# Tuning a nanobody against a PepSY-type target from Geobacteraceae

The target is the peptidase propeptide and YPEB domain protein from Geobacteraceae, or possibly one domain of it: MKPLTEEQAIEIARQAVDGTFSPDELARIEVSLEDNRYVVKFVLALPPLTVGSGFVQVTLDADSGAVLERLRDAD

The starting binder is a 116-residue nanobody: EVQLVESGGGLVQAGGSLGLSCSASGLSSIIILSGWYRQAPGKQREFVARIFSSGLTDYADTVKGRFTISRDNAKNTVYLQMNSLKPEDTAVYYCSSLDSRGNVYWGQGTLVTVSS

Co-folded model of the target and the binder:
Amino acid sequence: MKPLTEEQAIEIARQAVDGTFSPDELARIEVSLEDNRYVVKFVLALPPLTVGSGFVQVTLDADSGAVLERLRDAD
Amino acid sequence: EVQLVESGGGLVQAGGSLGLSCSASGLSSIIILSGWYRQAPGKQREFVARIFSSGLTDYADTVKGRFTISRDNAKNTVYLQMNSLKPEDTAVYYCSSLDSRGNVYWGQGTLVTVSS
Repeated sequence: MKPLTEEQAIEIARQAVDGTFSPDELARIEVSLEDNRYVVKFVLALPPLTVGSGFVQVTLDADSGAVLERLRDAD
Repeated sequence: EVQLVESGGGLVQAGGSLGLSCSASGLSSIIILSGWYRQAPGKQREFVARIFSSGLTDYADTVKGRFTISRDNAKNTVYLQMNSLKPEDTAVYYCSSLDSRGNVYWGQGTLVTVSS
């Protein structure tokens, strides 16, 4: 298998979460690769910036790009 | 129900060419990535080629320069042009597509046999 690149994984993740937050809310994207899965975390910063601003996170299969898990800051 | 159907498989002599197609039906979301994979008997399925909705393509080293992936968005169809075929290209070829919601779909496969 040939795994997706980090850039490709981020683009897949961005499409999967489209419409769940405004682009103006996005502070940064954190990405990691563990066990052949990309974990892409969209860290949100609500105006004004506060502690616990939130995030949206997706876990992708690194080979196919399938979304295996979606998490949103529930707390 | 989403269905992917491969066609174009068959028997071809080494050095020959064959074109595969993969048609999608029943889609409720946009396809953002499509690809071809193959599995020879007794071996694991391996990546062959993929194409993003942006037009970006990516190939396995073993097929670079011989295979070309393309897509027709209006027909929801993905193609694999295979040139300079070798006996080691013999496999069942599967198409795969990823939609914008993160769902992956697979076809049933089409057999390609390359005789020496």

The site spans the target's N-terminal stretch (M1 to L4), a helix (Q8, I12, Q15, A16), a loop (D63 to V67) and strand residue R70. Numbering runs sequentially along each chain, without an antibody scheme. All structures and binding effects here are computed, and none is measured.

## I30P

What does a proline do in CDR1, the nanobody's first binding loop? The candidate ranks better than the starting design. Neither isoleucine nor proline holds a steady contact with the target, but the binder's S100 gains a backbone-to-backbone hydrogen bond with target A16. Proline restricts the backbone and may steady the loop. I30P enters the parent sequence, the best design so far.

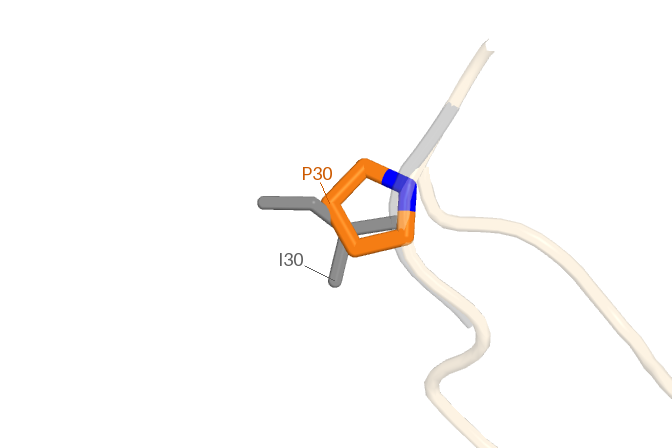
I30P, with no target residue near enough to draw; close-ups show the old side chain in gray, the new in orange and target residues in blue. These views use one predicted model apiece and draw its polar contacts as dashes; the text follows the consensus of the predictions, so the two can differ.

## L98R

Can arginine replace leucine in CDR3? The candidate ranks far worse. L98 rests against target I12 and G65, whereas with arginine no reliable complex is predicted. A long, charged side chain probably fits poorly into a nonpolar spot shaped around leucine.

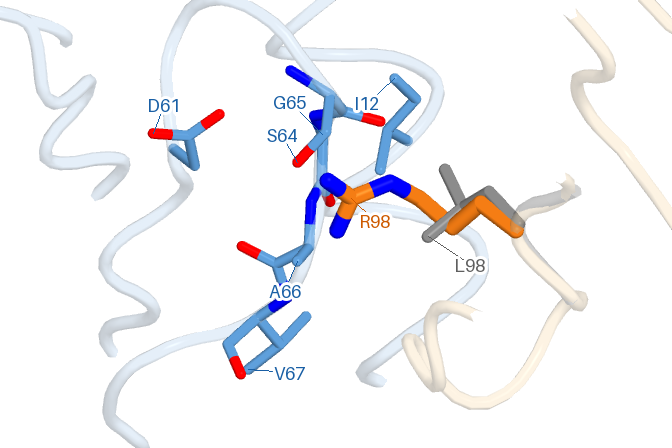
L98R laid onto the parent's pose, near target I12 and S64 to V67.

## S100L

How does leucine fare in place of a CDR3 serine? It is predicted to be very harmful. S100 bonds to target A16, and the mutant has no convincing docked arrangement. That bond joins two backbones, so it does not itself explain the loss. Leucine may crowd the helix or reshape the loop.

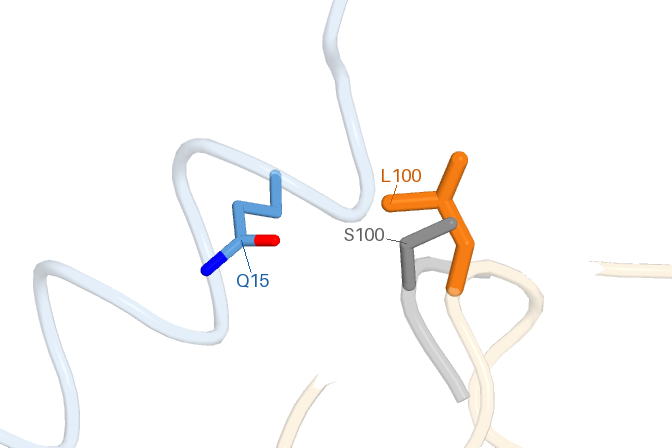
S100L beside target Q15.

## L33T and R50Y

What if CDR1 takes a threonine and CDR2 a tyrosine? The pair ranks far lower, and the binder's placement becomes uncertain. L33 only grazes target L4, I12 and S64, while R50 lies against L4 and hydrogen-bonds to the backbone of K2 and P3. Losing arginine's bonds is the likelier cause, but the two effects cannot be separated.

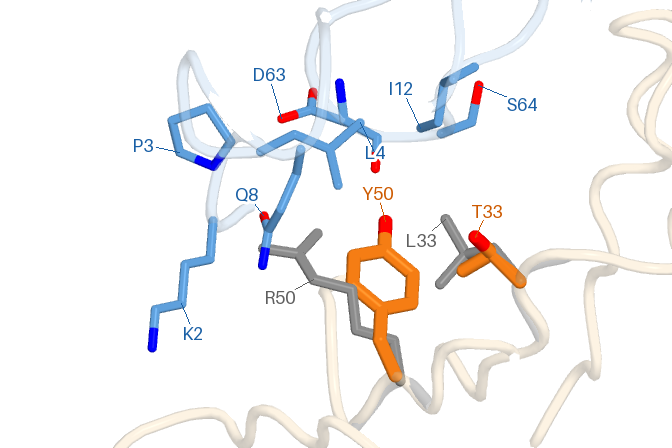
L33T and R50Y laid onto the parent's pose, near target K2 to L4, I12, D63 and S64.

## S29F and L56S

How about a larger residue in CDR1 and a smaller one in CDR2? This candidate outperforms the parent sequence in silico. Position 29 makes no lasting target contact before or after, and S56 gives up leucine's faint touch on target Q8. The bond from binder S100 to target A16 also disappears. The contacts do not explain the gain, and neither mutation can be credited alone. Both are carried forward.

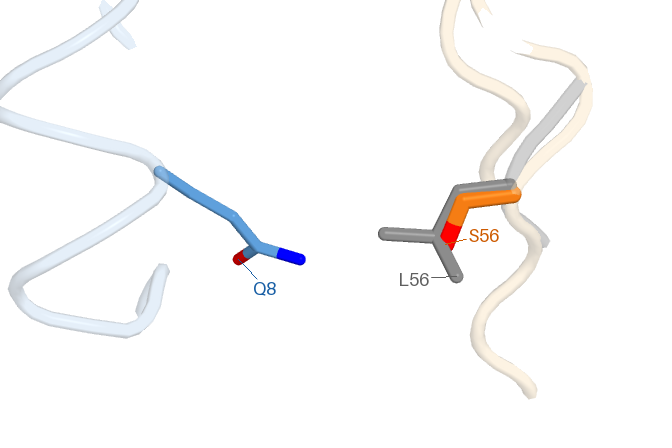
L56S beside target Q8.

## I32L and R50V

What follows from leucine in CDR1 together with valine in CDR2? The result is a much poorer predicted binder, with no dependable pose. In the parent sequence, I32 sits against target I12 and Q15, and R50 contacts L4 and bonds to the K2 backbone. Valine cannot form that bond and leucine changes the shape facing the helix, so either could contribute.

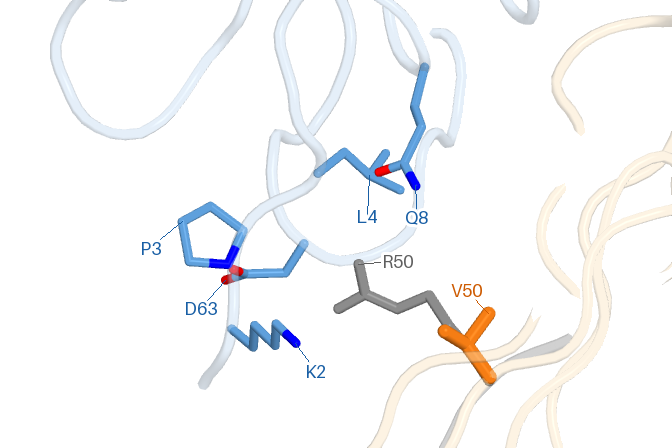
R50V laid onto the parent's pose, near target K2 to L4, Q8 and D63.

## S28T

Does an extra methyl group in CDR1 matter? The candidate ranks about the same. Neither serine nor threonine engages the target steadily, although the binder's D58 stops packing against target K2. The parent sequence keeps S28.

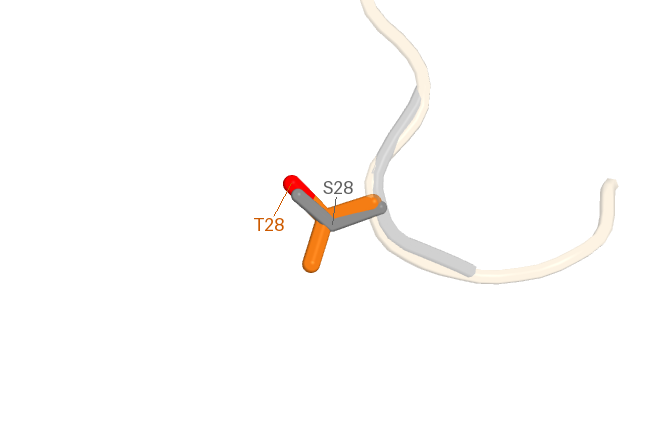
S28T, with no target residue near enough to draw.

## D58L and Y59N

What happens when two neighbours in CDR2 change together? The candidate underperforms badly in silico, and no clear binding mode emerges. D58 lies against target K2, which Y59 merely brushes. Leucine removes a negative charge beside that lysine, a plausible cause, though Y59N may share the blame.

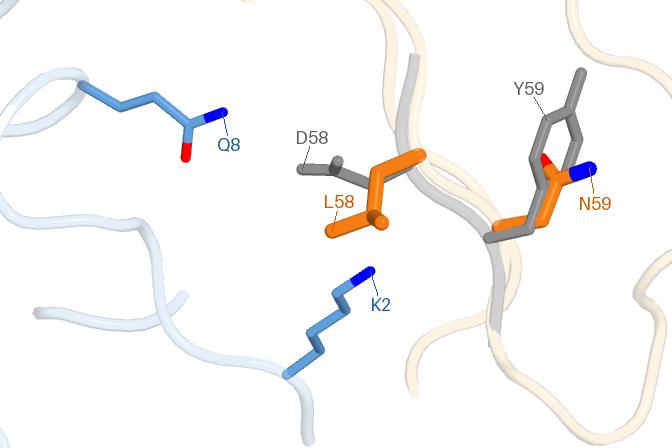
D58L and Y59N laid onto the parent's pose, near target K2 and Q8.

## V104I

What does one more carbon do at the end of CDR3? The candidate ranks higher. Valine and isoleucine both pack against target A66, so the partner is unchanged. Isoleucine keeps valine's branching and may cover this small nonpolar patch more fully. V104I joins the parent sequence.

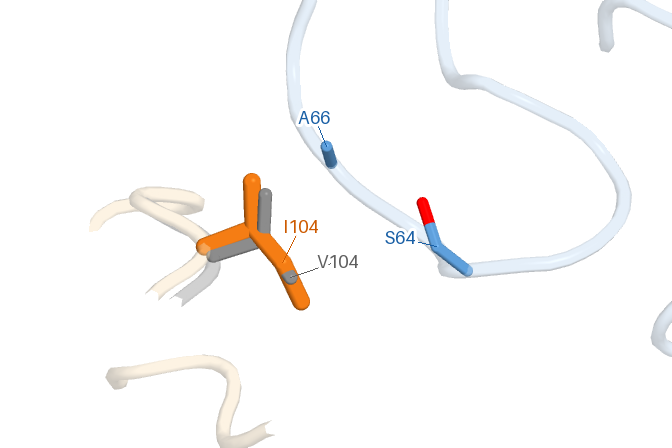
V104I beside target S64 and A66.

## S28T with I104 in place

Does this CDR1 threonine behave differently in the updated parent sequence? It is predicted to be harmless, with no real gain. Position 28 again has no stable target contact, which may be why it tolerates either small hydroxyl side chain. Serine stays.

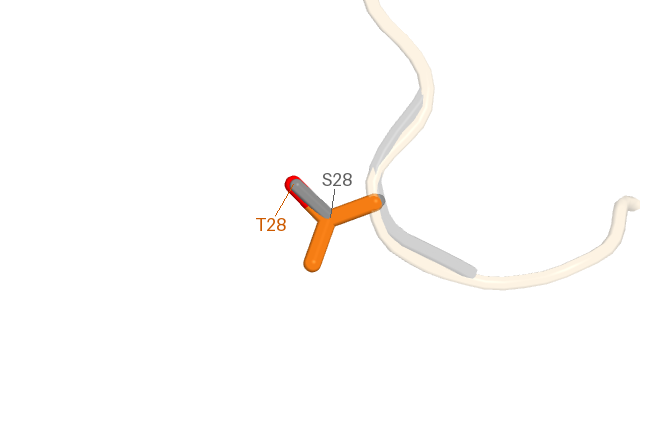
S28T in the updated parent sequence, with no target residue within drawing range.

## F52L and D58L

Can two leucines serve in CDR2? They rank far worse, leaving no trustworthy model of the complex. F52 presses against target L4 and Q8, while D58 packs against K2 and forms a salt bridge with it. The candidate loses an aromatic ring and a charge pair at once. Both D58L candidates fare badly, but neither isolates that mutation.

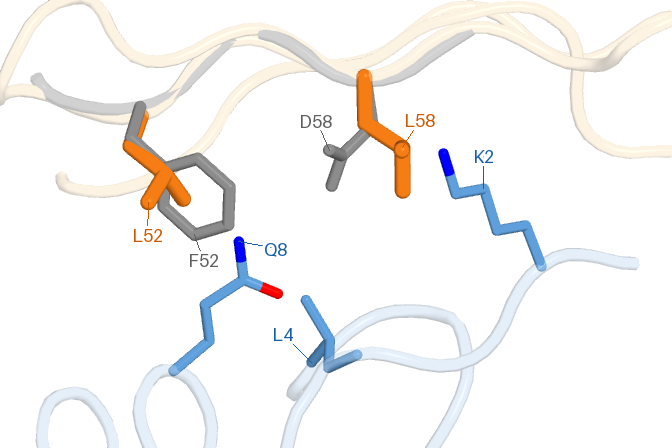
F52L and D58L laid onto the parent's pose, near target K2, L4 and Q8.

## R101Y

What comes of trading a CDR3 arginine for tyrosine? The ranking is essentially unchanged. Both residues hydrogen-bond to target R70 through their own backbone, which probably makes the side chain exchangeable. Tyrosine adds packing against R70, but the binder's Y37 loses its bond to the backbone of target D63. These changes may offset each other, and R101 is retained.

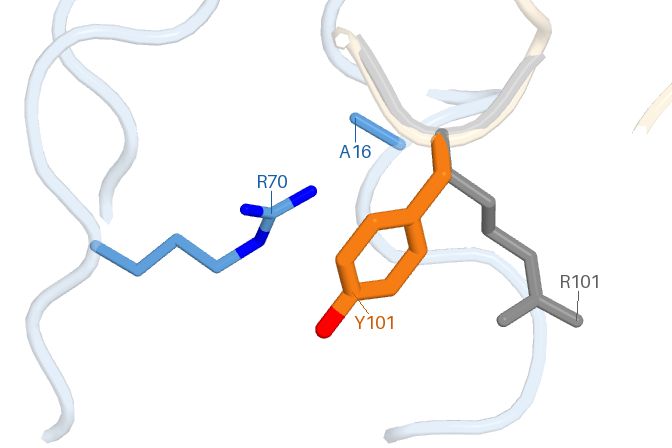
R101Y beside target A16 and R70.

## F52Q

Can glutamine stand in for the CDR2 phenylalanine? The mutation is predicted to be strongly harmful. Where F52 covers target L4 and Q8, glutamine yields no credible pose. This single change suggests that the broad, nonpolar ring matters, which also fits the result for F52L with D58L.

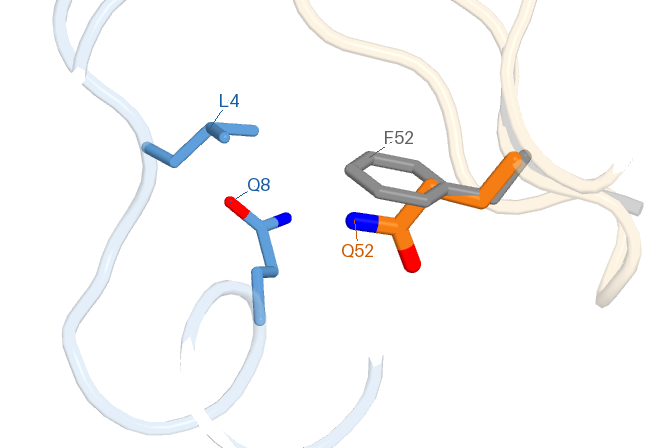
F52Q laid onto the parent's pose, near target L4 and Q8.

## I32S

How does a small polar residue do at this CDR1 position? It ranks much lower. I32 leans on target I12 and Q15, and with serine the predicted docking becomes unreliable. Serine probably offers too little nonpolar surface to meet that face of the helix.

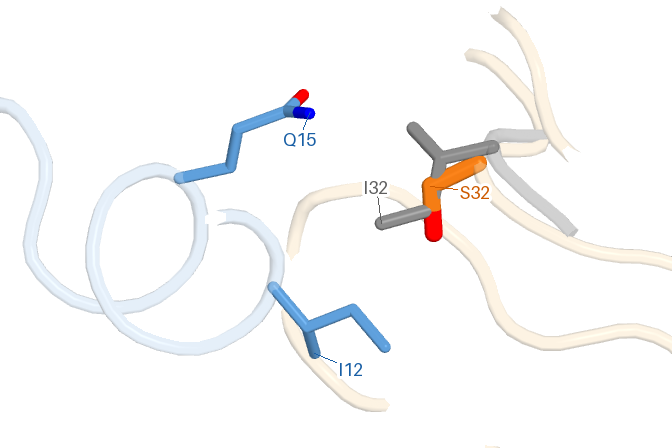
I32S laid onto the parent's pose, near target I12 and Q15.

## R50M

Could methionine, another long and flexible residue, replace the CDR2 arginine? It makes a far poorer predicted binder, with no well-defined placement. R50 lies along target L4 and hydrogen-bonds to the backbone of K2 and D63. Methionine can mimic the hydrocarbon stem but lacks the guanidinium tip that donates those bonds. Tyrosine and valine lack it too, so its loss fits all three R50 results.

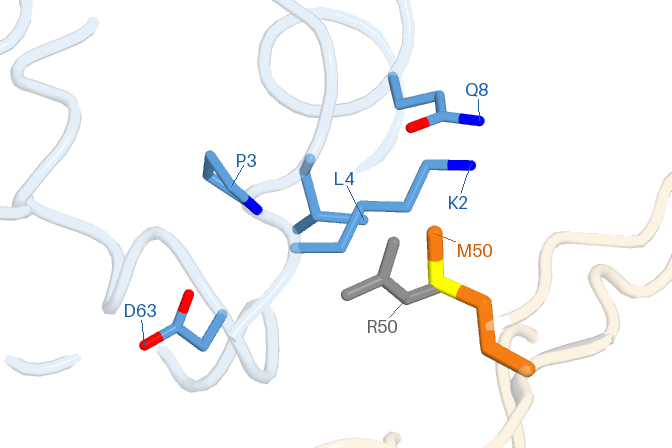
R50M laid onto the parent's pose, near target K2 to L4, Q8 and D63.

## Y59S and G102W

What about serine in CDR2 combined with tryptophan in CDR3? The candidate ranks far worse and cannot be docked with confidence. Y59 hardly reaches target K2, but G102 forms a backbone-to-backbone hydrogen bond with target V67. Glycine may allow a close approach that tryptophan blocks, although an effect of Y59S cannot be excluded.

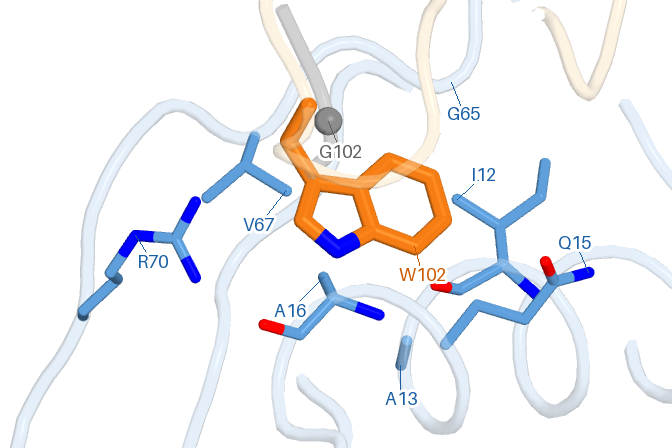
G102W laid onto the parent's pose, near target I12, A16, G65, V67 and R70.

## I32L

On its own, how does leucine compare with its isomer in CDR1? It ranks lower. L32 still contacts target I12 and Q15, so the likely difference is how snugly its shifted branch fits. The drop is milder than with serine, or with I32L and R50V together, which suggests that R50V added to that pair's loss.

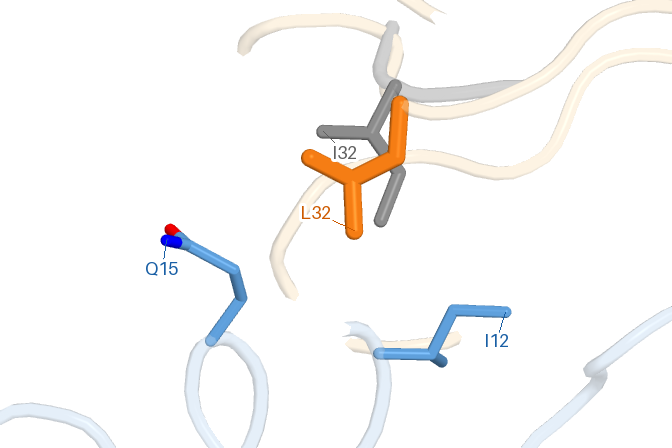
I32L beside target I12 and Q15.

## L98I

And the reverse swap, leucine to isoleucine, in CDR3? This candidate underperforms by a wide margin in silico. L98 nestles against target I12 and G65, but isoleucine produces no reliable pose. Taken with L98R, this suggests that the spot needs leucine's particular shape as well as its nonpolar character.

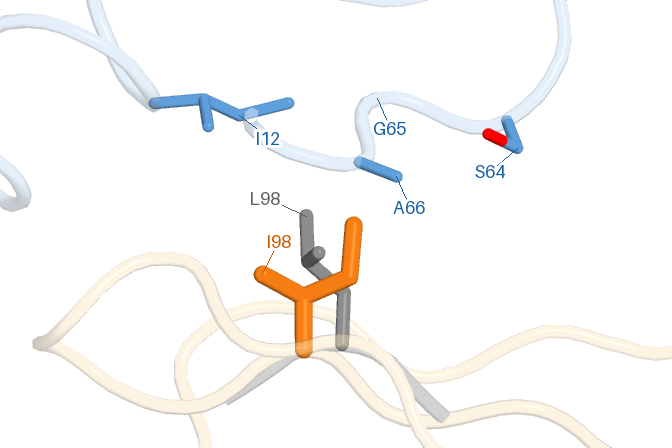
L98I near target I12, S64, G65 and A66.

## I32G

What if this CDR1 residue has no side chain at all? The candidate ranks far lower, and its position on the target is unresolved. Glycine has nothing to replace isoleucine's packing against target I12 and Q15, and it may also loosen the loop. Leucine, serine and glycine together point to a need for nonpolar bulk of the right shape.

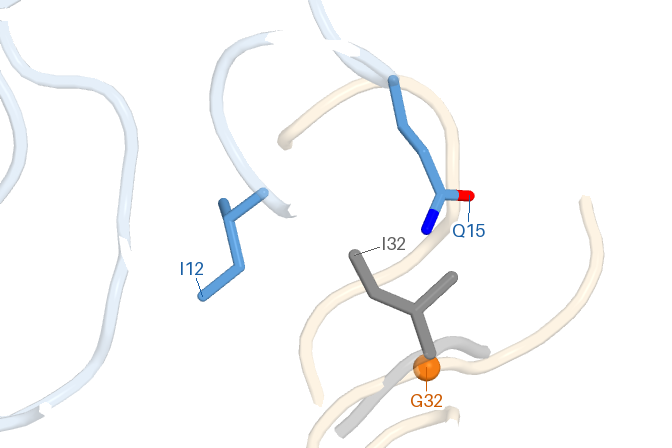
I32G laid onto the parent's pose, near target I12 and Q15.

## The resulting design

The best design carries S29F, I30P, L56S and V104I: EVQLVESGGGLVQAGGSLGLSCSASGLSFPIILSGWYRQAPGKQREFVARIFSSGSTDYADTVKGRFTISRDNAKNTVYLQMNSLKPEDTAVYYCSSLDSRGNIYWGQGTLVTVSS

It ranks far better than the starting nanobody, and its predicted interface is moderately confident. Of the four new residues, only I104 makes a steady target contact.

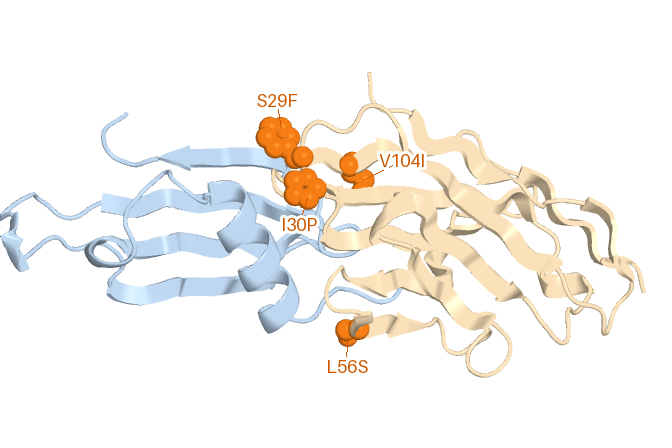
The final complex, with the target in pale blue, the binder in pale orange and the side chains that differ from the start as orange spheres.

## What this target wants from a binder

The predictions favor closely fitted nonpolar side chains over the target's helix and adjoining loop: isoleucine at binder position 32 against I12 and Q15, leucine at 98 against I12 and G65, and isoleucine at 104 against A66. Toward the target's N-terminus, they favor phenylalanine at 52 over L4 and Q8, and arginine at 50 to bond with the backbone of K2 and D63.

The binder's D58, paired with target K2, and G102, bonded to target V67, also look worth keeping, though each is changed only alongside another mutation. Framework residues Y37 and F47 cover target M1, but their importance is untested.

The predictions argue against shrinking position 32, putting polar side chains at 32, 52 or 98, removing the arginine at 50, or placing leucine at 100. Even isomer swaps at 32 and 98 are costly. There appears to be more freedom at 101, which bonds through its backbone, and at 28, 29, 30 and 56, which lie outside the main contacts.